# Nanobody variants against thioredoxin 1

The target was bacterial thioredoxin 1: MAQTLDDLIRTSELPVFIDFWADWCGPCKMVAPSVKQLASEFKGRLIVVKVNVDQQPDAAARFQVQGIPALMLFVGGQLKWRTAGAIPYQQMRQEVLKAIG

The starting nanobody, numbered sequentially rather than by an antibody scheme, was: QWQLVESGGGLVQAGGSLRLSCTASGFTSPIDMYGWYRQTAGNEREWVAFILGSGSVKYADSVKGRFTISRDNAKNTVYLQMNSLKPEDTAVYYCAATEDTPIYRIHWGQGTPVTVSS

The two are predicted to dock like this:
């Protein structure tokens, strides 16, 4: 069921930024514009994926998502950074720049 | 220690109705979201419905028009009215809740079995 996400992370030549969210999550709505901005700024250099935890519960469990919003950055199949809760765009941007070498 | 306690499950004939209840206690912050999920053997837990403190509701397509979620904040209780039940509604139904905090963590009840016989 979630093999497509895991396969993307494992095989991607670009970093993969993941936003775990749900429709009932108010703070997730606060994060969404920043994640969209990140996708726009790093188009062609970053893959941005949104994962609805109600639609893909096995993926949320495998990535040990215990609270949302949860943000994760993978490079070469390896987790480089994760956080929980709404954070400012500039913090997301800094973590992406650290990972893009 | 927080608790979510479901009740109201059981055996019902197809076309029948059941009302599930779930009472929350011991939470340190107000609950924003109550939800109902269900799970059949060998399958992932499936979202059914949620209701927010605002009164906003949402339903899975498979239950729209048949199920109604409601809450009584004075009793810290959420309900799921299930009408026009079908055999495919057979599952263990789980109550879920999230506190109104900067990070939404979902808390699960123990589950209440529902069997819909043809």
């Amino acid at each position: 069921m979630a093999q497509t996400l895991d396969d993307l992370i494992r095989t991607s030549e670009l970093p993969v930024f993941i936003d775990f969210w749900a429709d009932w999550c108010g703070p997730c709505k606060m994060v969404a514009p920043s994640v969209k901005q990140l996708a726009s700024e790093f188009k062609g250099r970053l893959i941005v994926v949104k994962v609805n935890v109600d639609q893909q519960p096995d993926a949320a469990a495998r990535f040990q998502v215990q609270g949302i919003p949860a943000l994760m950055l993978f490079v070469g199949g390896q987790l480089k950074w994760r956080t929980a809760g709404a954070i400012p765009y500039q913090q997301m941007r800094q973590e992406v720049l650290k990972a893009i070498g | 220690q927080w608790q979510l306690v479901e009740s109201g499950g059981g055996l019902v004939q197809a076309g029948g109705s059941l009302r599930l209840s779930c009472t929350a206690s011991g939470f340190t912050s107000p609950i924003d979201m109550y939800g109902w999920y269900r799970q059949t053997a060998g399958n992932e837990r499936e979202w059914v419905a949620f209701i927010l403190g605002s009164g906003s509701v949402k339903y899975a397509d498979s239950v729209k028009g048949r199920f109604t979620i409601s809450r009584d904040n004075a009793k810290n209780t959420v309900y799921l009215q299930m009408n026009s039940l079908k055999p495919e509604d057979t599952a263990v139904y789980y109550c879920a809740a999230t506190e109104d905090t900067p990070i939404y963590r979902i808390h699960w009840g123990q589950g209440t079995p529902v069997t819909v016989s043809s």

All structures and outcomes here were computed, with none measured in an assay.

## Variant 1: V57T

With V57T in place, predicted binding was far weaker than for the starting nanobody, which remained the template (the best design so far). The binder's Val57, in CDR2, had no steady contact with the target, and the variant could not be placed reliably. Threonine swaps one methyl group of valine for a hydroxyl, but the contacts did not explain why that mattered.

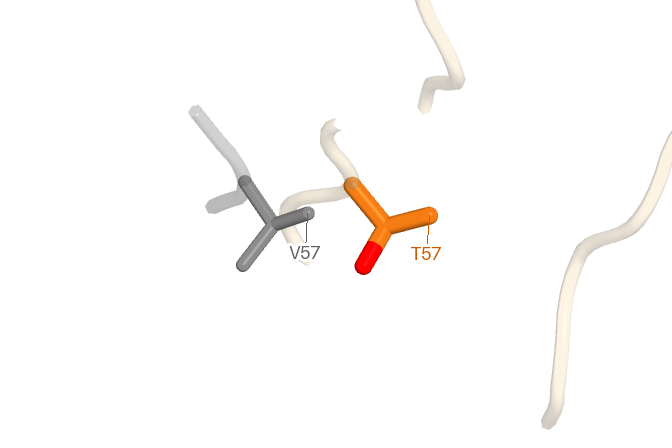
V57T is shown with the old side chain gray and the new one orange; target residues, blue in these close-ups, are too distant to appear here. In every panel, a dashed line is a polar contact in that particular model; the discussion ignores those that don't recur across predictions.

## Variant 2: M33I

With M33I, the binder ranked far below the template in predicted binding. Its Met33, in CDR1, had rested against the target's Trp24, whereas the variant had no convincing bound arrangement. Flexible methionine can mould itself to an indole ring, and isoleucine, which branches next to the backbone, may have been unable to do so.

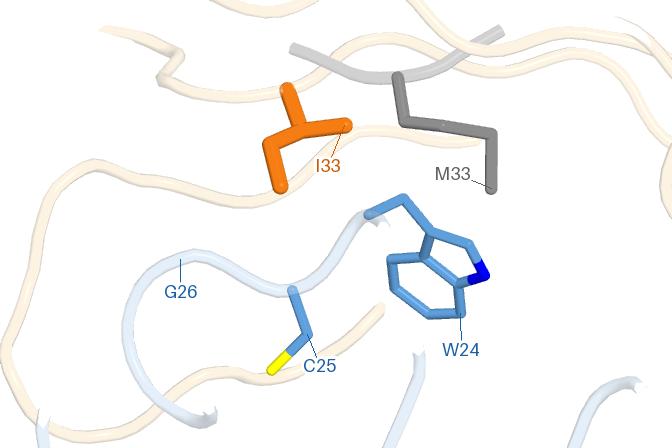
M33I is shown with the target's Trp24, Cys25 and Gly26.

## Variant 3: F50I

F50I rendered the binder much less potent in the prediction. Its Phe50, in CDR2, had lain against the target's Asp23 and Trp24, and with isoleucine the binding mode became uncertain. A smaller, branched side chain probably could not replace the broad aromatic surface beside the tryptophan.

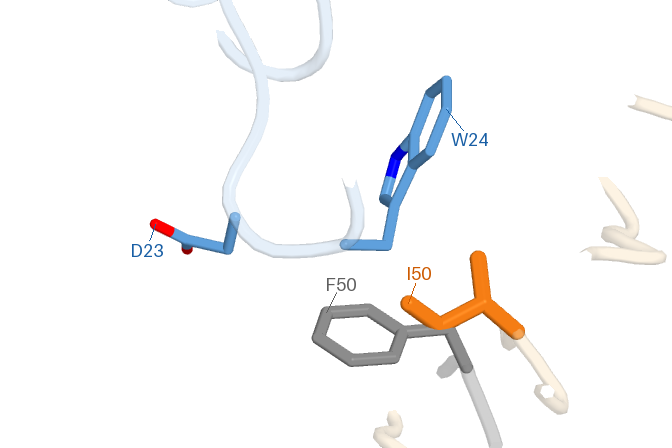
F50I is shown with the target's Asp23 and Trp24.

## Variant 4: Y34M

With Y34M, computed binding came out stronger than for the template. Neither tyrosine nor methionine at this CDR1 position touched the target consistently, so the contacts offered no explanation. An indirect effect on the neighbouring binder residue Met33 was one possibility. Y34M was carried forward in the new template.

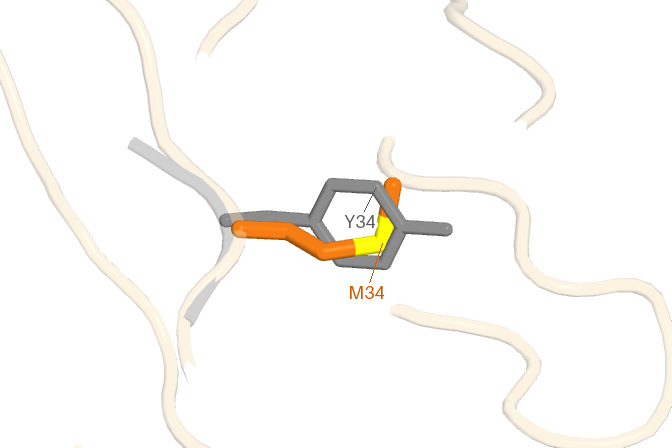
Y34M is shown with no target residue near enough to draw.

## Variant 5: P102N

In silico, P102N lowered affinity sharply. The binder's Pro102, in CDR3, had only grazed the target's Pro27, Ile68, Pro69, Gly85 and Ala86, yet the asparagine variant gave no dependable complex. Because proline restricts the backbone, its value may have lain in shaping the loop more than in touching the target.

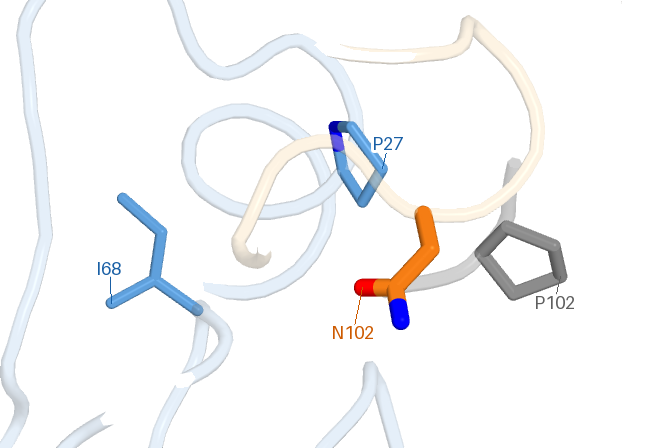
P102N is laid onto the template's pose, beside the target's Pro27 and Ile68.

## Variant 6: R105L

Set against the template, the R105L variant was predicted to bind more weakly. Arginine and leucine at this CDR3 position both leaned on the target's Gln66, so no lost contact accounted for the drop. Arginine's long reach and polar tip may have suited that polar neighbour better than a purely hydrophobic side chain did.

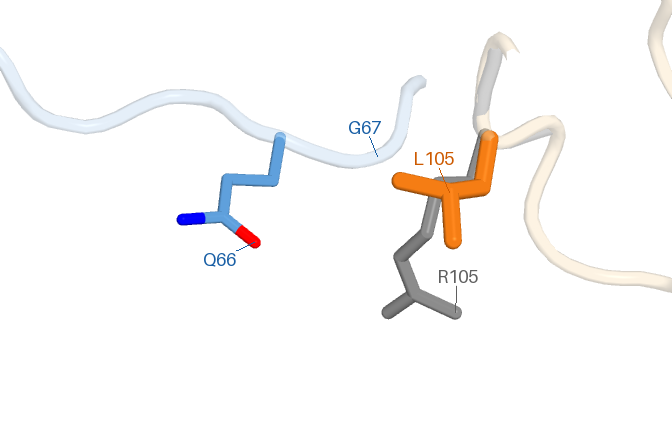
R105L is shown with the target's Gln66 and Gly67.

## Variant 7: P102Y

With P102Y in place, modelled binding was far weaker than for the template. Where the binder's proline had made only glancing contacts, tyrosine settled against the target's Gly85 and Ala86 and formed a hydrogen bond to the Ala86 backbone. Those additions did not pay off. As with asparagine, losing proline's constraint on the loop was a plausible cost.

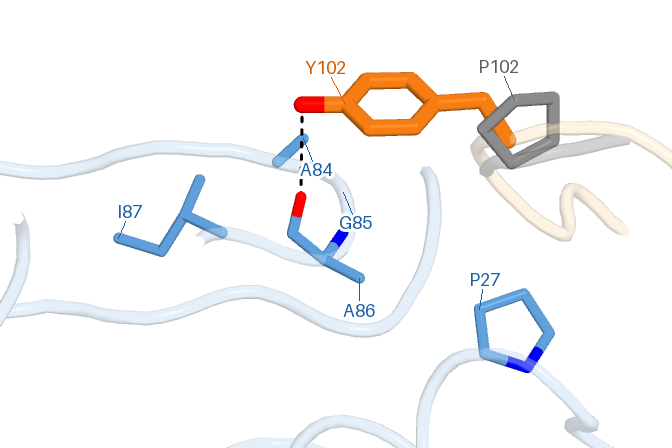
P102Y is shown with the target's Pro27 and the stretch from Ala84 to Ile87.

## Variant 8: I106L

With I106L, the binder ranked above the template in predicted binding. This CDR3 residue sat against the target's Trp24 both before and after the mutation. Leucine has the same size as isoleucine but branches one carbon farther out, which may have given a more comfortable fit to the ring. The template now carried Y34M and I106L.

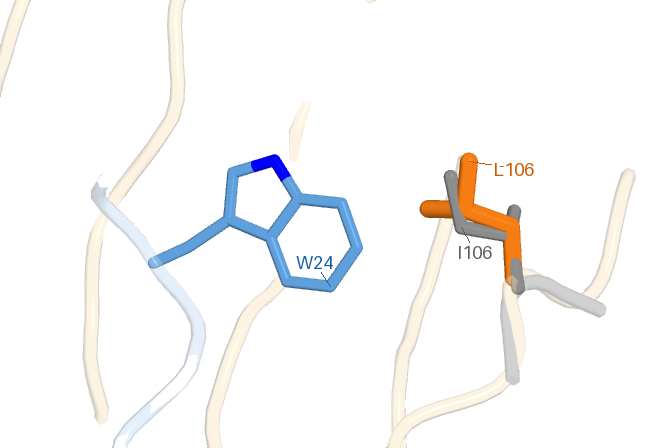
I106L is shown with the target's Trp24.

## Variant 9: D32S

D32S made the nanobody a less potent binder in the prediction. Its Asp32, in CDR1, had brushed the target's Trp24, while serine made no lasting contact. Elsewhere, the binder's Glu44 gained a contact with the target's Pro57. These small shifts did not clearly explain the loss, although aspartate may have helped to organise CDR1.

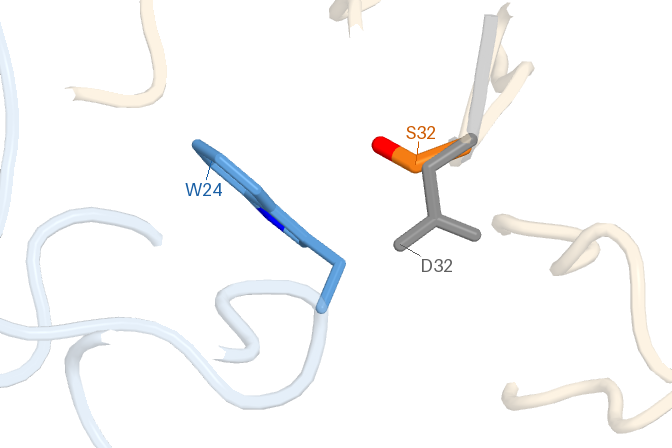
D32S is shown with the target's Trp24.

## Variant 10: V57T

With V57T, now added alongside Y34M and I106L, computed binding came out about equal to the template's, and the mutation was not kept. Neither side chain engaged the target steadily. The same mutation had been very costly in the starting nanobody, so its effect depended on the surrounding sequence. No variant showed whether Y34M, I106L or both supplied the tolerance.

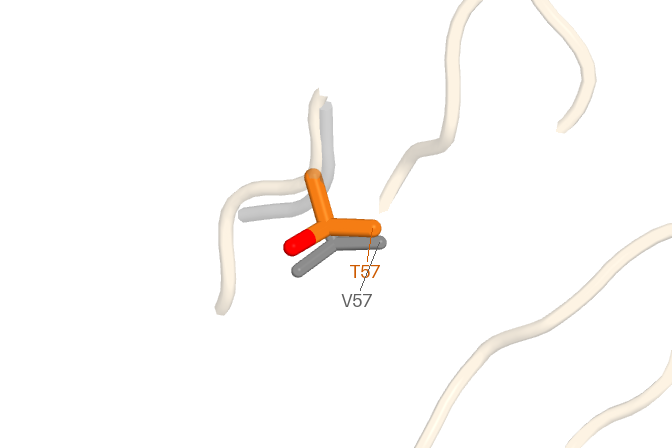
V57T is shown with no target residue within drawing range.

## Variant 11: T101R

In silico, T101R left affinity essentially unchanged, and the template kept its threonine. Both residues at this CDR3 position merely skimmed the target's Pro27. A position on the rim of an interface can often point a large, charged side chain into solvent, which may have happened here.

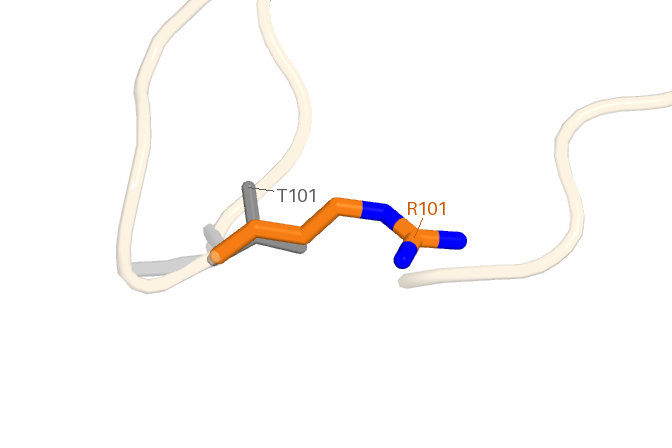
T101R is shown with no target residue close enough to include.

## Variant 12: I103L

Compared with the template, the I103L variant was expected to bind more weakly. The binder's Ile103, in CDR3, had fitted against the target's Gly67 and Ala84. Leucine kept both partners and also reached the target's Ile68, while the binder's Glu44 picked up the target's Pro57. The wider contact did not explain the decline, but isoleucine's branching may have better supported the local backbone. The exchange that had helped at position 106 thus hurt at 103.

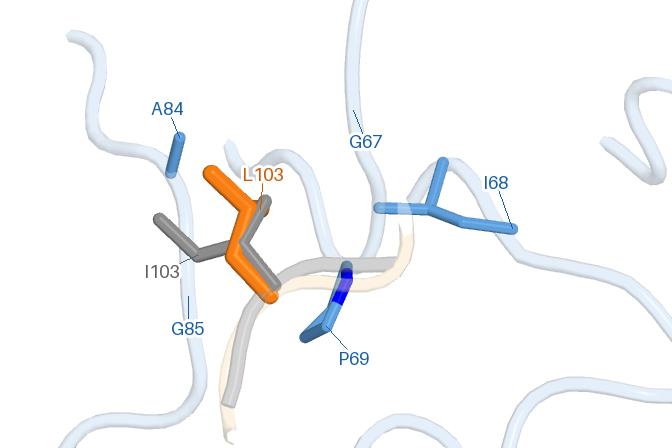
I103L is shown with the target's Gly67, Ile68, Pro69, Ala84 and Gly85.

## Variant 13: L106F

With L106F in place, predicted binding fell far below the template's. Phenylalanine retained leucine's contact with the target's Trp24, reached its Val53 and made a main-chain hydrogen bond with its Gln66. Meanwhile, the binder's Lys58 lost its close packing against the target's Asp23. The bulkier ring may have nudged the binder out of register, trading a good overall fit for local gains.

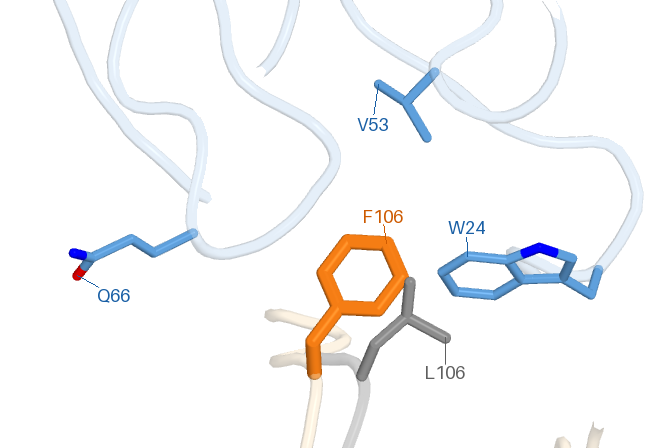
L106F is shown with the target's Trp24, Val53 and Gln66.

## Variant 14: K58Y

With K58Y, the binder ranked far beneath the template in modelled binding. Its Lys58, in CDR2, had lain against the target's Asp23 and formed a salt bridge with it, whereas the variant could not be positioned with confidence. Tyrosine has no positive charge to offer that carboxylate, which probably contributed to the loss.

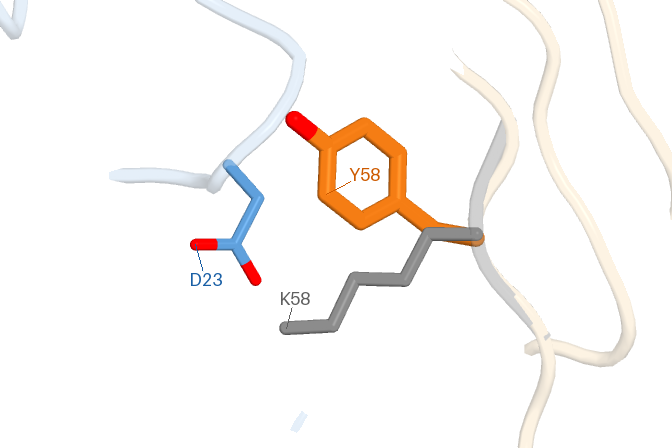
K58Y is laid onto the template's pose, beside the target's Asp23.

## Variant 15: Y104I

Y104I left the binder with far lower predicted potency. Its Tyr104, in CDR3, had nestled against the target's Trp24, Cys25 and Pro27, with a hydrogen bond between its backbone and that of the target's Ile68. Isoleucine preserved all of these, so the identity of the partners could not explain the result. A flat ring presumably covered this surface better than a short, branched side chain.

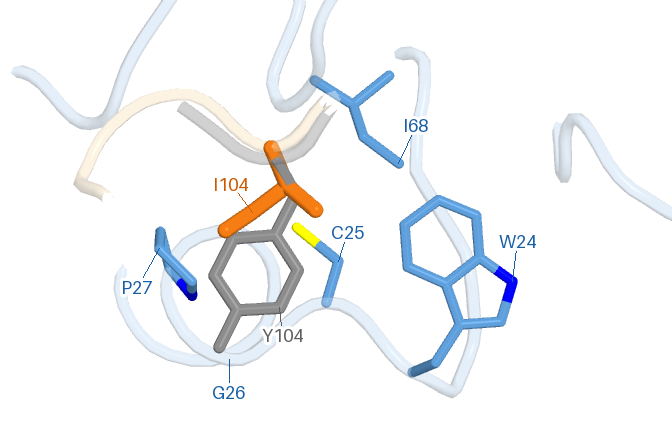
Y104I is shown with the target's Trp24, Cys25, Gly26, Pro27 and Ile68.

## Variant 16: P102Y

With P102Y, this time on the template that included I106L, computed binding again came out far weaker. The binder's proline had lightly touched the target's Pro27, Ile68, Pro69 and Gly85, and tyrosine added only a faint contact with its Ala86. Tyrosine had now fared badly both with and without a hydrogen bond, consistent with a loop that depended on proline for its shape.

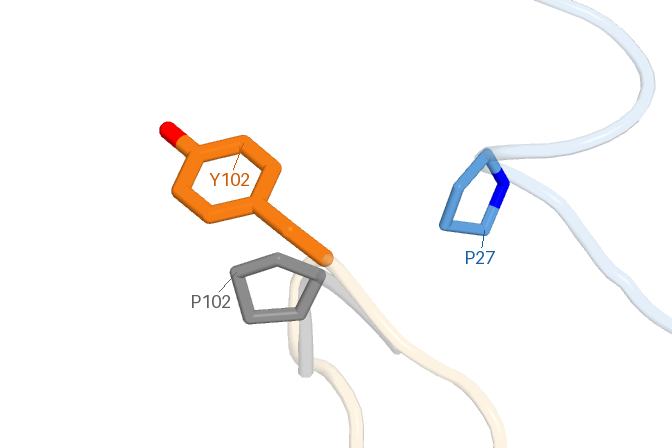
P102Y is shown with the target's Pro27.

## The final design and what the target favored

The best design carried Y34M and I106L, and its sequence was: QWQLVESGGGLVQAGGSLRLSCTASGFTSPIDMMGWYRQTAGNEREWVAFILGSGSVKYADSVKGRFTISRDNAKNTVYLQMNSLKPEDTAVYYCAATEDTPIYRLHWGQGTPVTVSS

It ranked far above the starting nanobody in predicted binding, and its interface was modelled with confidence.

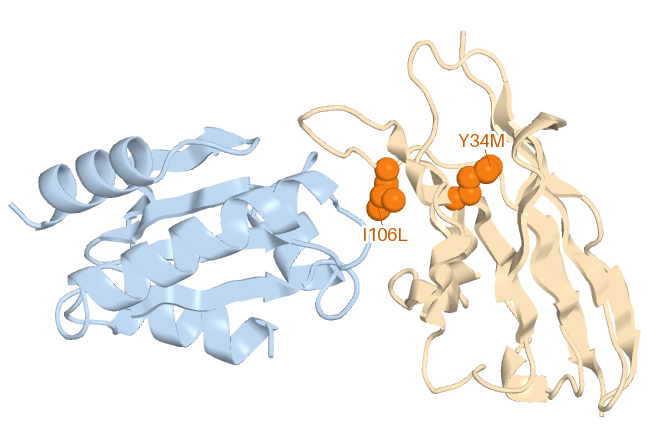
The whole final complex is shown with the target pale blue, the binder pale orange, and the side chains changed by Y34M and I106L as orange spheres.

The predictions favored a binder that surrounded the target's Trp24, here with Met33, Phe50, Leu52, Thr98, Tyr104 and Leu106. Hydrophobicity alone was not enough. Among the residues tried, the preferences were flexible methionine at 33, aromatic rings at 50 and 104, and leucine over both isoleucine and phenylalanine at 106.

At the acidic patch nearby, the predictions favored the binder's positively charged Lys58 opposite the target's Asp23. The binder's framework also took part: Tyr37 and Trp47 met the target's Asp54, the tyrosine with a hydrogen bond, and Glu44 lay against the target's Asp58. These framework positions were never varied, so their best side chains remained unknown.

In CDR3, the favored arrangement had proline at 102, Ile103 against the target's Gly67 and Ala84, the Tyr104 backbone paired with the target's Ile68, and Arg105 beside the target's Gly67. Binder position 101 tolerated arginine, while Asp32 and Met34 in CDR1 were preferred despite little or no contact.

The predictions argued against replacing the proline, removing the charge at 58, putting isoleucine around the target's tryptophan, or adding bulk merely to gain contacts.